Sequence changes in a minibinder designed against the ferric uptake regulation protein

The target is the bacterial ferric uptake regulation protein, a metal-sensing regulator of genes for iron acquisition.

Target sequence: MNERILRFESALKAAGLKLTYQRLEIYRELAKADDHPTVEILYQRLKNRMPTLSLDTIYRTLATLEEHGLITRVQTAESQAHFELTVPHHHHLICEKCGKITDFDWPAVDDAPLPEKVSCWGKVFHRKAILHGRCLGCQHILT

Starting minibinder, 64 residues: SLEFEKEGFHVTLDVRPVSDDLVDLRVTVRRGDREYTLEERVKRNADIFEIFEDMLDRAIDELQ

A model of the two together, with the target as the first chain:
């Protein structure tokens, strides 16, 4: 946690941003989450410690952190975005029935040569695989 | 809390809410049997790491 917070502060400073108490606490809550929370979930987890924290403040904070690459929006079919700290070499499984997001490593994707069309397009900075399907728990449920 | 080492000192930073607008920063610096603590109350929108760095420098000076 300490090294992560120091890197977070350094990245904020490089972006011309202050490490305020609200930014610190939102970042810390994301850092300990293992479930890719939505803004609503973050709000519910933070409101007892920060009773004046508004949903709008969380939205704006996450937007600012995402803009500077400190957090990542997890793309799903849902209307609400999910969030995590930016982690290189991190891929997602998404169950389309229950919405559960599972993290996994896939070195073959991380290290694979890029197709010629992509290589000729320009410089690729990041790649992330997102696999949509139905988890084992949901495969036994008739729809 | 944050913990780290600087110049042979063990440093702890605690950030605690006090009210809707205020937080307390507590910096503790240790070396051997010696310890010194500073505490400052600041606004929630303050740059808490900038204030911490100033507090840390002052606390180290007190132990030297």
């Amino acid at each position: 946690m300490n090294e992560r917070i120091l890197r977070f502060e350094s990245a904020l400073k490089a972006a011309g941003l202050k490490l305020t108490y609200q930014r610190l606490e939102i970042y810390r809550e994301l850092a300990k989450a293992d479930d890719h929370p939505t803004v609503e979930i973050l709000y519910q987890r933070l409101k007892n410690r920060m009773p004046t924290l508004s949903l709008d403040t969380i939205y704006r904070t996450l937007a600012t952190l995402e803009e500077h690459g400190l957090i990542t929006r997890v793309q799903t079919a849902e209307s609400q975005a999910h969030f995590e700290l930016t982690v290189p070499h991190h891929h997602h499984l998404i169950c389309e029935k229950c919405g559960k997001i599972t993290d996994f490593d896939w070195p073959a994707v991380d290290d694979a040569p890029l197709p010629e069309k992509v290589s000729c397009w320009g410089k690729v900075f990041h790649r992330k695989a997102i696999l949509h399907g139905r988890c084992l728990g949901c495969q036994h449920i008739l729809t | 809390s944050l913990e780290f080492e600087k110049e042979g000192f063990h440093v702890t930073l605690d950030v605690r809410p006090v009210s809707d607008d205020l937080v307390d920063l507590r910096v503790t610096v240790r070396r051997g049997d010696r310890e010194y603590t500073l505490e400052e109350r600041v606004k929630r929108n303050a740059d808490i790491f900038e204030i911490f760095e100033d507090m840390l420098d002052r606390a180290i000076d007190e132990l030297q």

The site lies mainly near the target's N-terminus. It comprises Asn2, Ile5, Leu6, Glu9, Tyr21, Gln22, Leu24 and Arg28 in helices, and Lys18, Leu19, Thr20 and Thr52 in loops. The binder approaches it with a helix, three strands and adjoining loops. All structures, and the effect of every sequence change, are inferred from computational prediction rather than measured. Each step mutates the binder and is compared with the parent sequence, the best design up to that point.

1. N45D alters a binder loop residue that grazes target Lys18 and Thr20, and L56A shortens a helix residue with no stable target contact. The pair is computed to be favorable and becomes the parent sequence. Asp45 forms a backbone-mediated hydrogen bond with Lys18, Ala56 stays clear of the target, and binder Leu2 gains contact with target Leu24. An acid may suit the neighborhood of a lysine, but the two effects cannot be separated here.

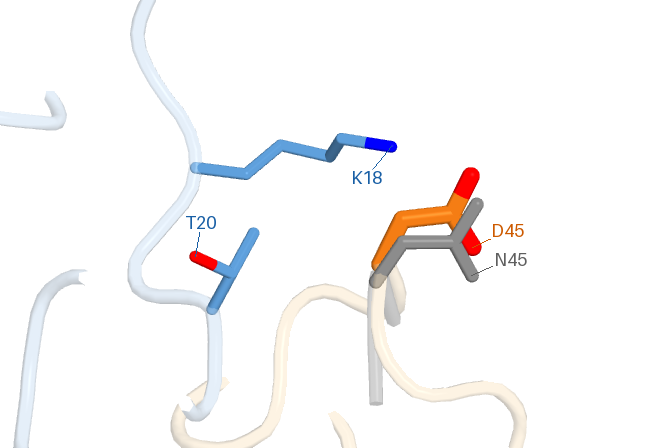
N45D beside target Lys18 and Thr20, with the old side chain in gray, the new one in orange and target residues in blue. The close-ups each come from a single predicted structure, whose polar contacts are dashed; the text follows the consensus of the predictions, so the two can differ.

2. D20Y replaces a loop residue resting on target Thr52, while F49Y adds a hydroxyl to a helix residue lying against target Leu6, Glu9 and Leu19. The calculation is essentially indifferent, and the parent sequence stays. Both tyrosines keep their predecessors' contacts, suggesting that these positions can accommodate them.

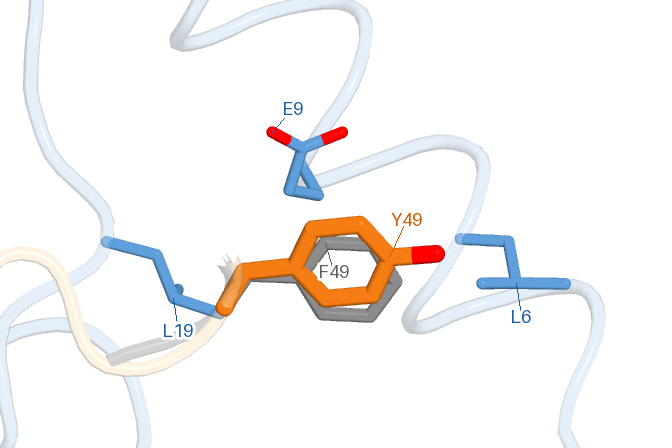
F49Y with target Leu6, Glu9 and Leu19.

3. E3R reverses the charge of a first-strand residue linked to target Asn2 by a backbone hydrogen bond. I48A truncates a helix residue that touches target Leu19 and Leu24 and bonds to Leu19 backbone to backbone. The variant is predicted to bind far worse and is discarded. No reliable binding mode emerges; lost hydrophobic bulk at position 48 is a plausible cause, though the arginine may contribute.

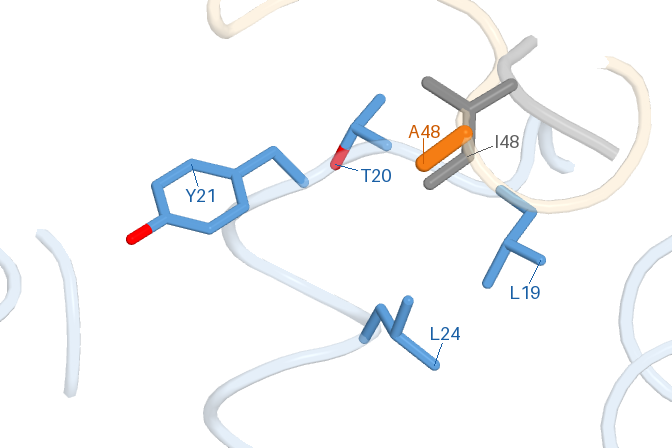
I48A with target Leu19, Thr20, Tyr21 and Leu24.

4. D45R changes the loop residue bonded to target Lys18, and F49L removes the ring that meets target Leu6, Glu9 and Leu19. The calculation strongly disfavors the combination, which is dropped. The binder cannot be placed with confidence. Repulsion between its Arg45 and Lys18, or poorer coverage of the target's leucines, could be responsible.

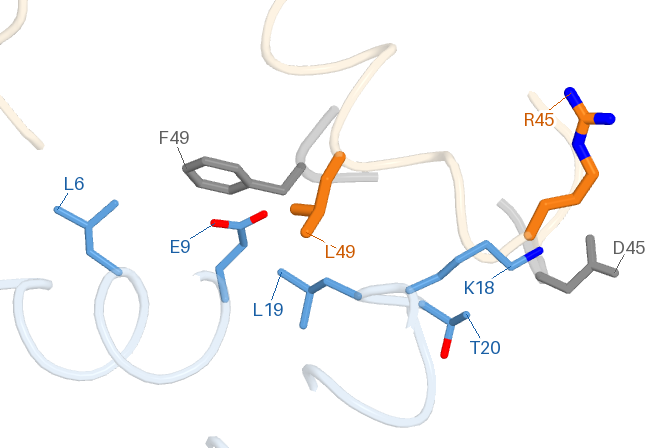
F49L and D45R, laid onto the earlier design's pose, with target Leu6, Glu9, Lys18, Leu19 and Thr20.

5. S1R enlarges the binder's first residue, which only brushes target Arg28, and F49M substitutes a flexible chain for the ring against target Leu6, Glu9 and Leu19. Predicted binding is much worse, so neither is kept. Again the arrangement of the complex is uncertain. Loss of the aromatic ring, shared with step 4, is a reasonable suspect, although the new arginine may also be repelled by Arg28.

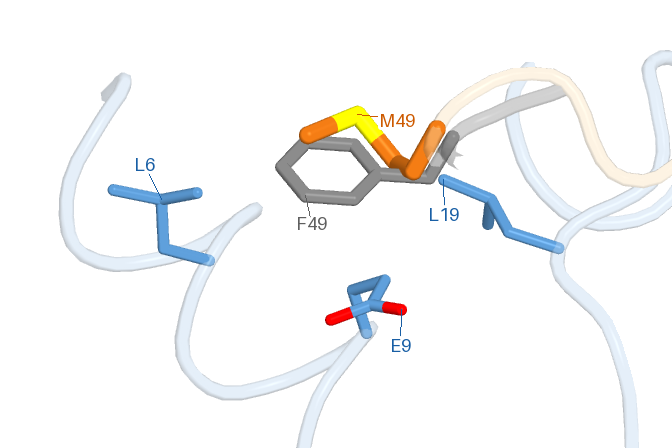
F49M with target Leu6, Glu9 and Leu19.

6. R44I replaces a loop residue lying on target Tyr21, together with F49Y at the position facing target Leu6, Glu9 and Leu19. This variant is predicted to bind better, and both mutations are carried forward. Ile44 touches target Gln22 as well as Tyr21, Tyr49 preserves the phenylalanine's contacts, and binder Ile48 now reaches target Thr20. A compact nonpolar side chain may fit the Tyr21 ring better than arginine. The neutral result of step 2 points toward R44I, without isolating it.

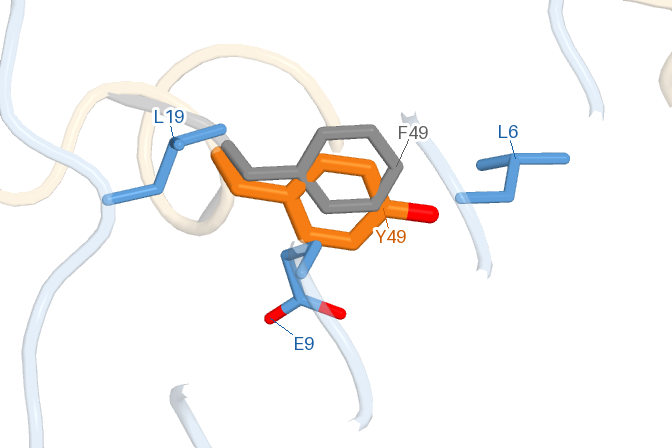
F49Y alongside target Leu6, Glu9 and Leu19.

7. E3S shortens the residue bonded to target Asn2. I48L moves the branch point of the side chain that meets target Leu19, Thr20 and Leu24. The pair is computed to be unfavorable and is set aside. Ser3 only skims Asn2; Leu48 keeps its backbone bond but exchanges Leu24 for target Tyr21; and binder Tyr49 loses Leu19. Side-chain shape may therefore matter at position 48, although the missing Asn2 bond is another explanation.

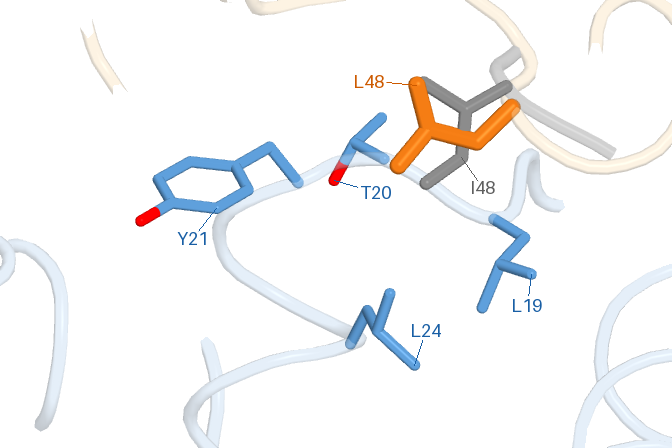
I48L with target Leu19, Thr20, Tyr21 and Leu24.

8. E3D trims the acid at target Asn2, and Y49H introduces a smaller, more polar ring against target Leu6, Glu9 and Leu19. The variant is heavily disfavored by the calculation and is not retained. Asp3 maintains the hydrogen bond, but His49 misses Leu6, and binder Ile48 shifts its packing from target Leu19 and Leu24 toward Tyr21. The disturbed hydrophobic contacts make histidine the likelier cause.

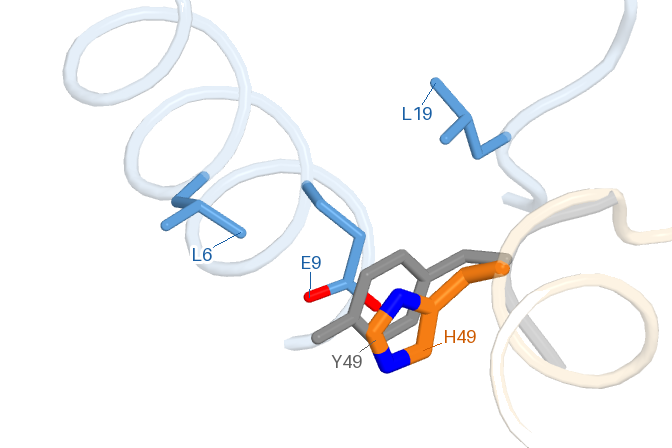
Y49H with target Leu6, Glu9 and Leu19.

9. D20E lengthens the loop acid that touches target Thr52. Predicted binding is about the same, leaving the parent sequence in place. Glu20 makes the same contact, consistent with a tolerant edge of the interface, as in step 2.

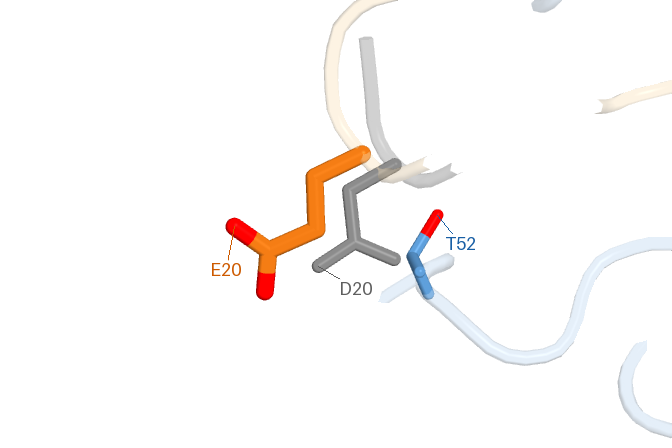
D20E with target Thr52.

10. V15A reduces a second-strand residue on target Tyr21, while A46V enlarges a loop residue in marginal contact with target Leu19 and Thr20. Together they are computed to be very unfavorable, and both are rejected. Ala15 still touches Tyr21, Val46 adds only a faint contact with target Lys18, and binder Phe4 loses target Leu6. Thinner packing on the tyrosine or strain in the loop could underlie the loss, but the contacts do not distinguish them.

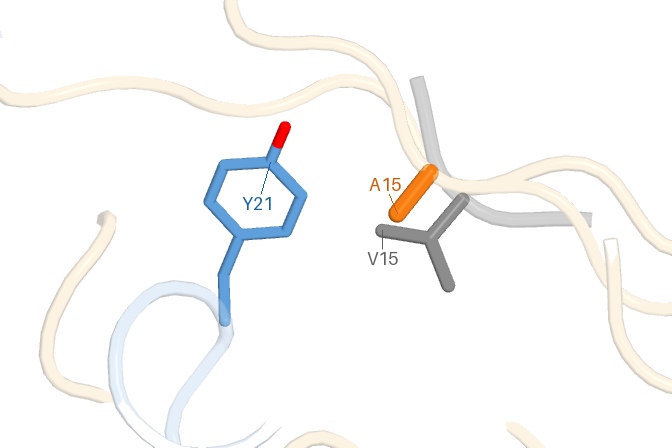
V15A with target Tyr21.

11. D45N restores the original amide at the position bonded to target Lys18. The calculation shows no clear preference, and Asp45 remains. Asparagine forms the same backbone-mediated bond, so the negative charge appears dispensable in this background. The gain in step 1 may thus owe something to L56A, which is not tested alone.

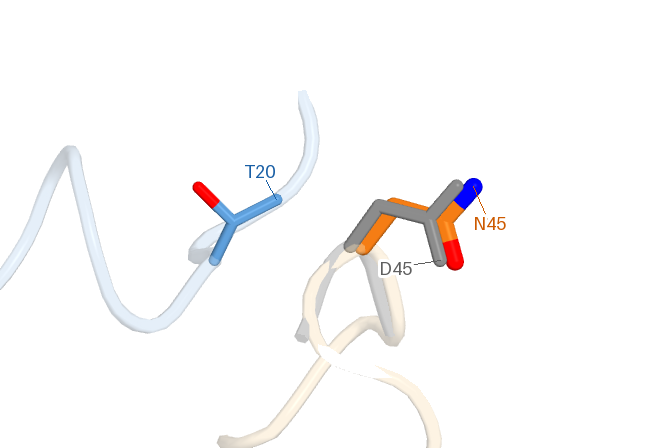
D45N with target Thr20.

12. E3K puts a positive charge on the strand residue bonded to target Asn2. The variant is predicted to bind about as well as the parent sequence and does not replace it. Lys3 bonds to Asn2 through both backbones, which probably explains why charge matters little. This also makes I48A the stronger suspect in step 3.

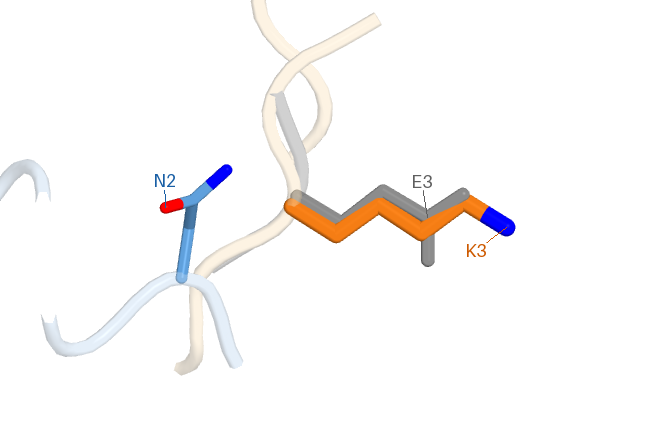
E3K with target Asn2.

13. F52S exchanges a large ring for a small polar group at a binder helix position without stable target contact. The calculation favors this mutation, and it enters the parent sequence. Ser52 makes no lasting contact either. Binder Leu2 gains target Leu6 while leaving Leu24 and Arg28, and binder Ile48 also leaves Leu24. The effect seems indirect, perhaps a reseating of the binder, and the contacts alone do not explain it.

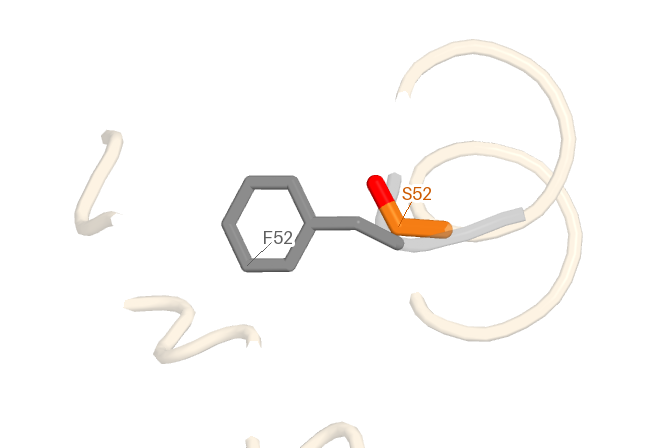
F52S, with no target residue close enough to be drawn.

14. Y49Q replaces the ring on target Leu6, Glu9 and Leu19 with a polar amide. It is predicted to bind much worse and is discarded. Gln49 retains Glu9 and Leu19 but, like histidine, loses Leu6, while binder Ile48 loses target Thr20. This single mutation supports the inference that a large, mostly nonpolar ring is needed to span the two leucines.

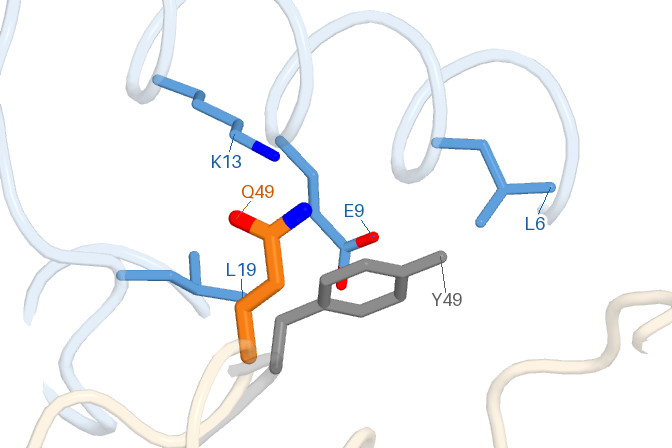
Y49Q with target Leu6, Glu9, Lys13 and Leu19.

15. D47I removes a loop acid lying against target Lys18. I48T makes the neighboring residue, which contacts target Leu19 and Thr20, smaller and more polar. The combination is computed to be strongly unfavorable and is abandoned. With no dependable model of the complex, the loss could reflect either weaker attraction to Lys18 or reduced hydrophobic packing.

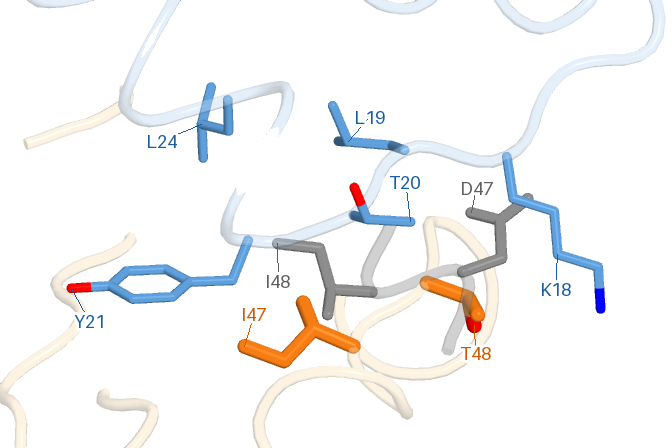
I48T and D47I with target Lys18, Leu19, Thr20, Tyr21 and Leu24.

16. I48T is now made alone, at the residue that packs against target Leu19 and Thr20 and bonds to the Leu19 backbone. Predicted binding falls sharply, so isoleucine stays. Thr48 keeps the hydrogen bond but loses both packing contacts. The backbone bond seems insufficient without nonpolar bulk, and this mutation could account for step 15 by itself.

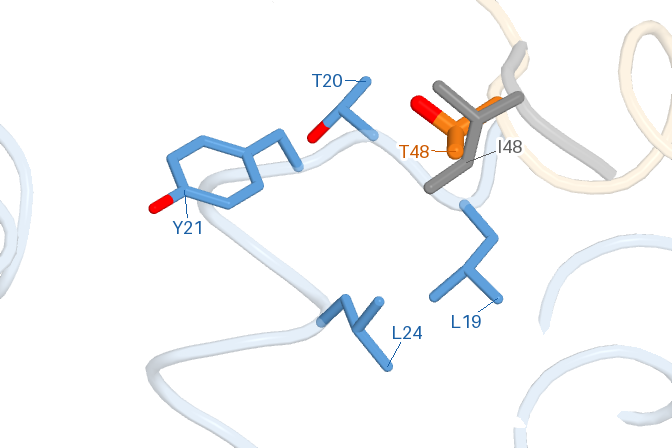
I48T with target Leu19, Thr20, Tyr21 and Leu24.

17. D45S and A46G shrink adjacent loop residues. In the current parent sequence, the first lightly touches target Lys18 and Thr20, and the second Leu19 and Thr20. The calculation strongly disfavors the pair, and neither is adopted. Ser45 has no persistent target contact, Gly46 only grazes Leu19, and binder Tyr49 loses target Leu6. A more flexible loop may position the following helix less well.

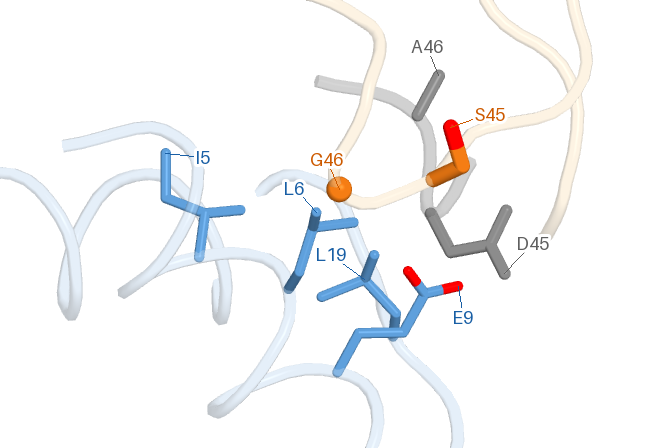
A46G and D45S, with the old binder laid onto the new pose, beside target Ile5, Leu6, Glu9 and Leu19.

18. L2Y enlarges the first-strand residue packed against target Ile5 and Leu6, and E3R changes its neighbor, bonded to target Asn2. The variant is predicted to bind far worse and is dropped. Arg3 keeps the bond, whereas Tyr2 leaves Ile5 and Leu6, packs against target Leu24 and Arg28, and hydrogen bonds to target Glu25 and Arg28. Since lysine is tolerated at position 3, the likelier explanation is that these new contacts do not compensate for leucine's hydrophobic fit.

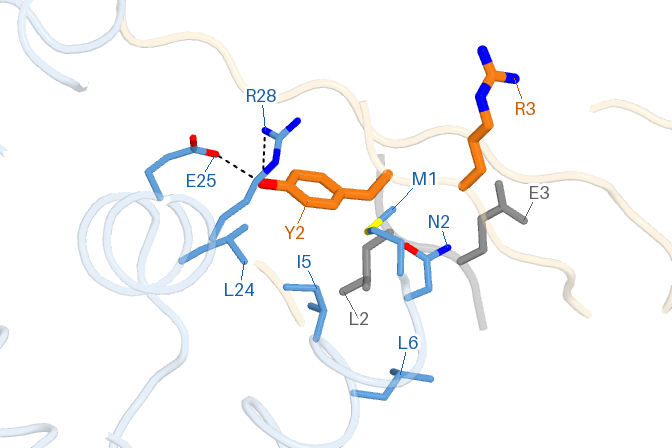
L2Y and E3R with target Met1, Asn2, Ile5, Leu6, Leu24, Glu25 and Arg28.

19. P17D places an acid in the second strand against target Tyr21, and Y49F removes the hydroxyl from the ring on target Leu6, Glu9 and Leu19. The computed result is roughly neutral, and the parent sequence stands. Asp17 keeps Tyr21 and adds a hydrogen bond to target Thr52, but binder Ile44 loses Tyr21, so these changes may offset each other. Phe49 retains the tyrosine's contacts, suggesting that the hydroxyl adds little.

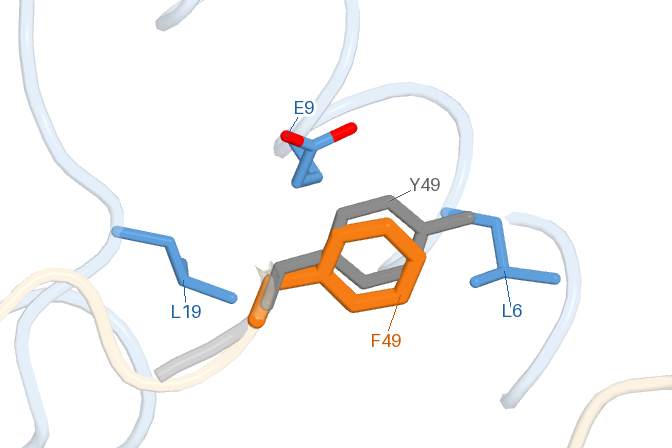
Y49F with target Leu6, Glu9 and Leu19.

The best design is that of step 13, carrying R44I, N45D, F49Y, F52S and L56A. It is predicted to bind far better than the starting minibinder, with a confidently modelled interface.

Final sequence: SLEFEKEGFHVTLDVRPVSDDLVDLRVTVRRGDREYTLEERVKIDADIYEISEDMADRAIDELQ

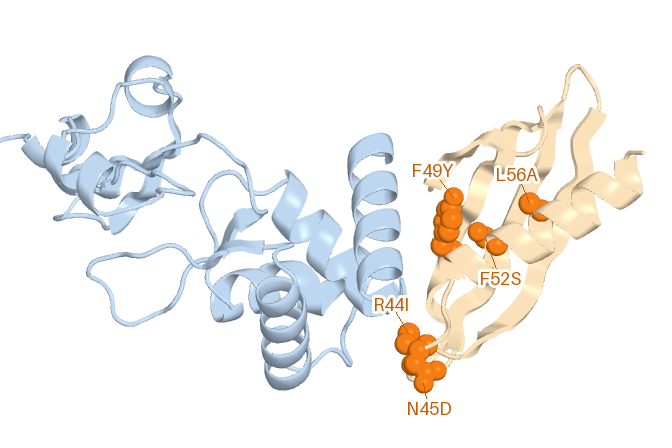
The final complex, with the target in pale blue, the binder in pale orange and side chains that differ from the start as orange spheres.

The predictions favor a binder whose helix presents isoleucine at position 48, packed against target Leu19 and Thr20 with a backbone bond to Leu19, and tyrosine or phenylalanine at 49, spanning target Leu6, Glu9 and Leu19. Binder Leu2 and Phe4 extend this hydrophobic surface over target Ile5 and Leu6, while binder Val15, Pro17, Val23 and Ile44 surround target Tyr21. In the binder loop, the favored arrangement has aspartate or asparagine at 45, alanine at 46, and Asp47 beside target Lys18. Small residues at binder positions 52 and 56 accompany improvements despite lacking stable target contact, and positions 3 and 20 accept some variation.

The calculations argue most clearly against polar replacements for Ile48 and Tyr49, as threonine and glutamine respectively show in isolation. Paired mutations also caution against alanine or leucine at 48, leucine, methionine or histidine at 49, tyrosine at 2, alanine at 15, and glycine or valine at 46. Additional hydrogen bonds are not predicted to be worth sacrificing close nonpolar packing around target Leu6 and Leu19.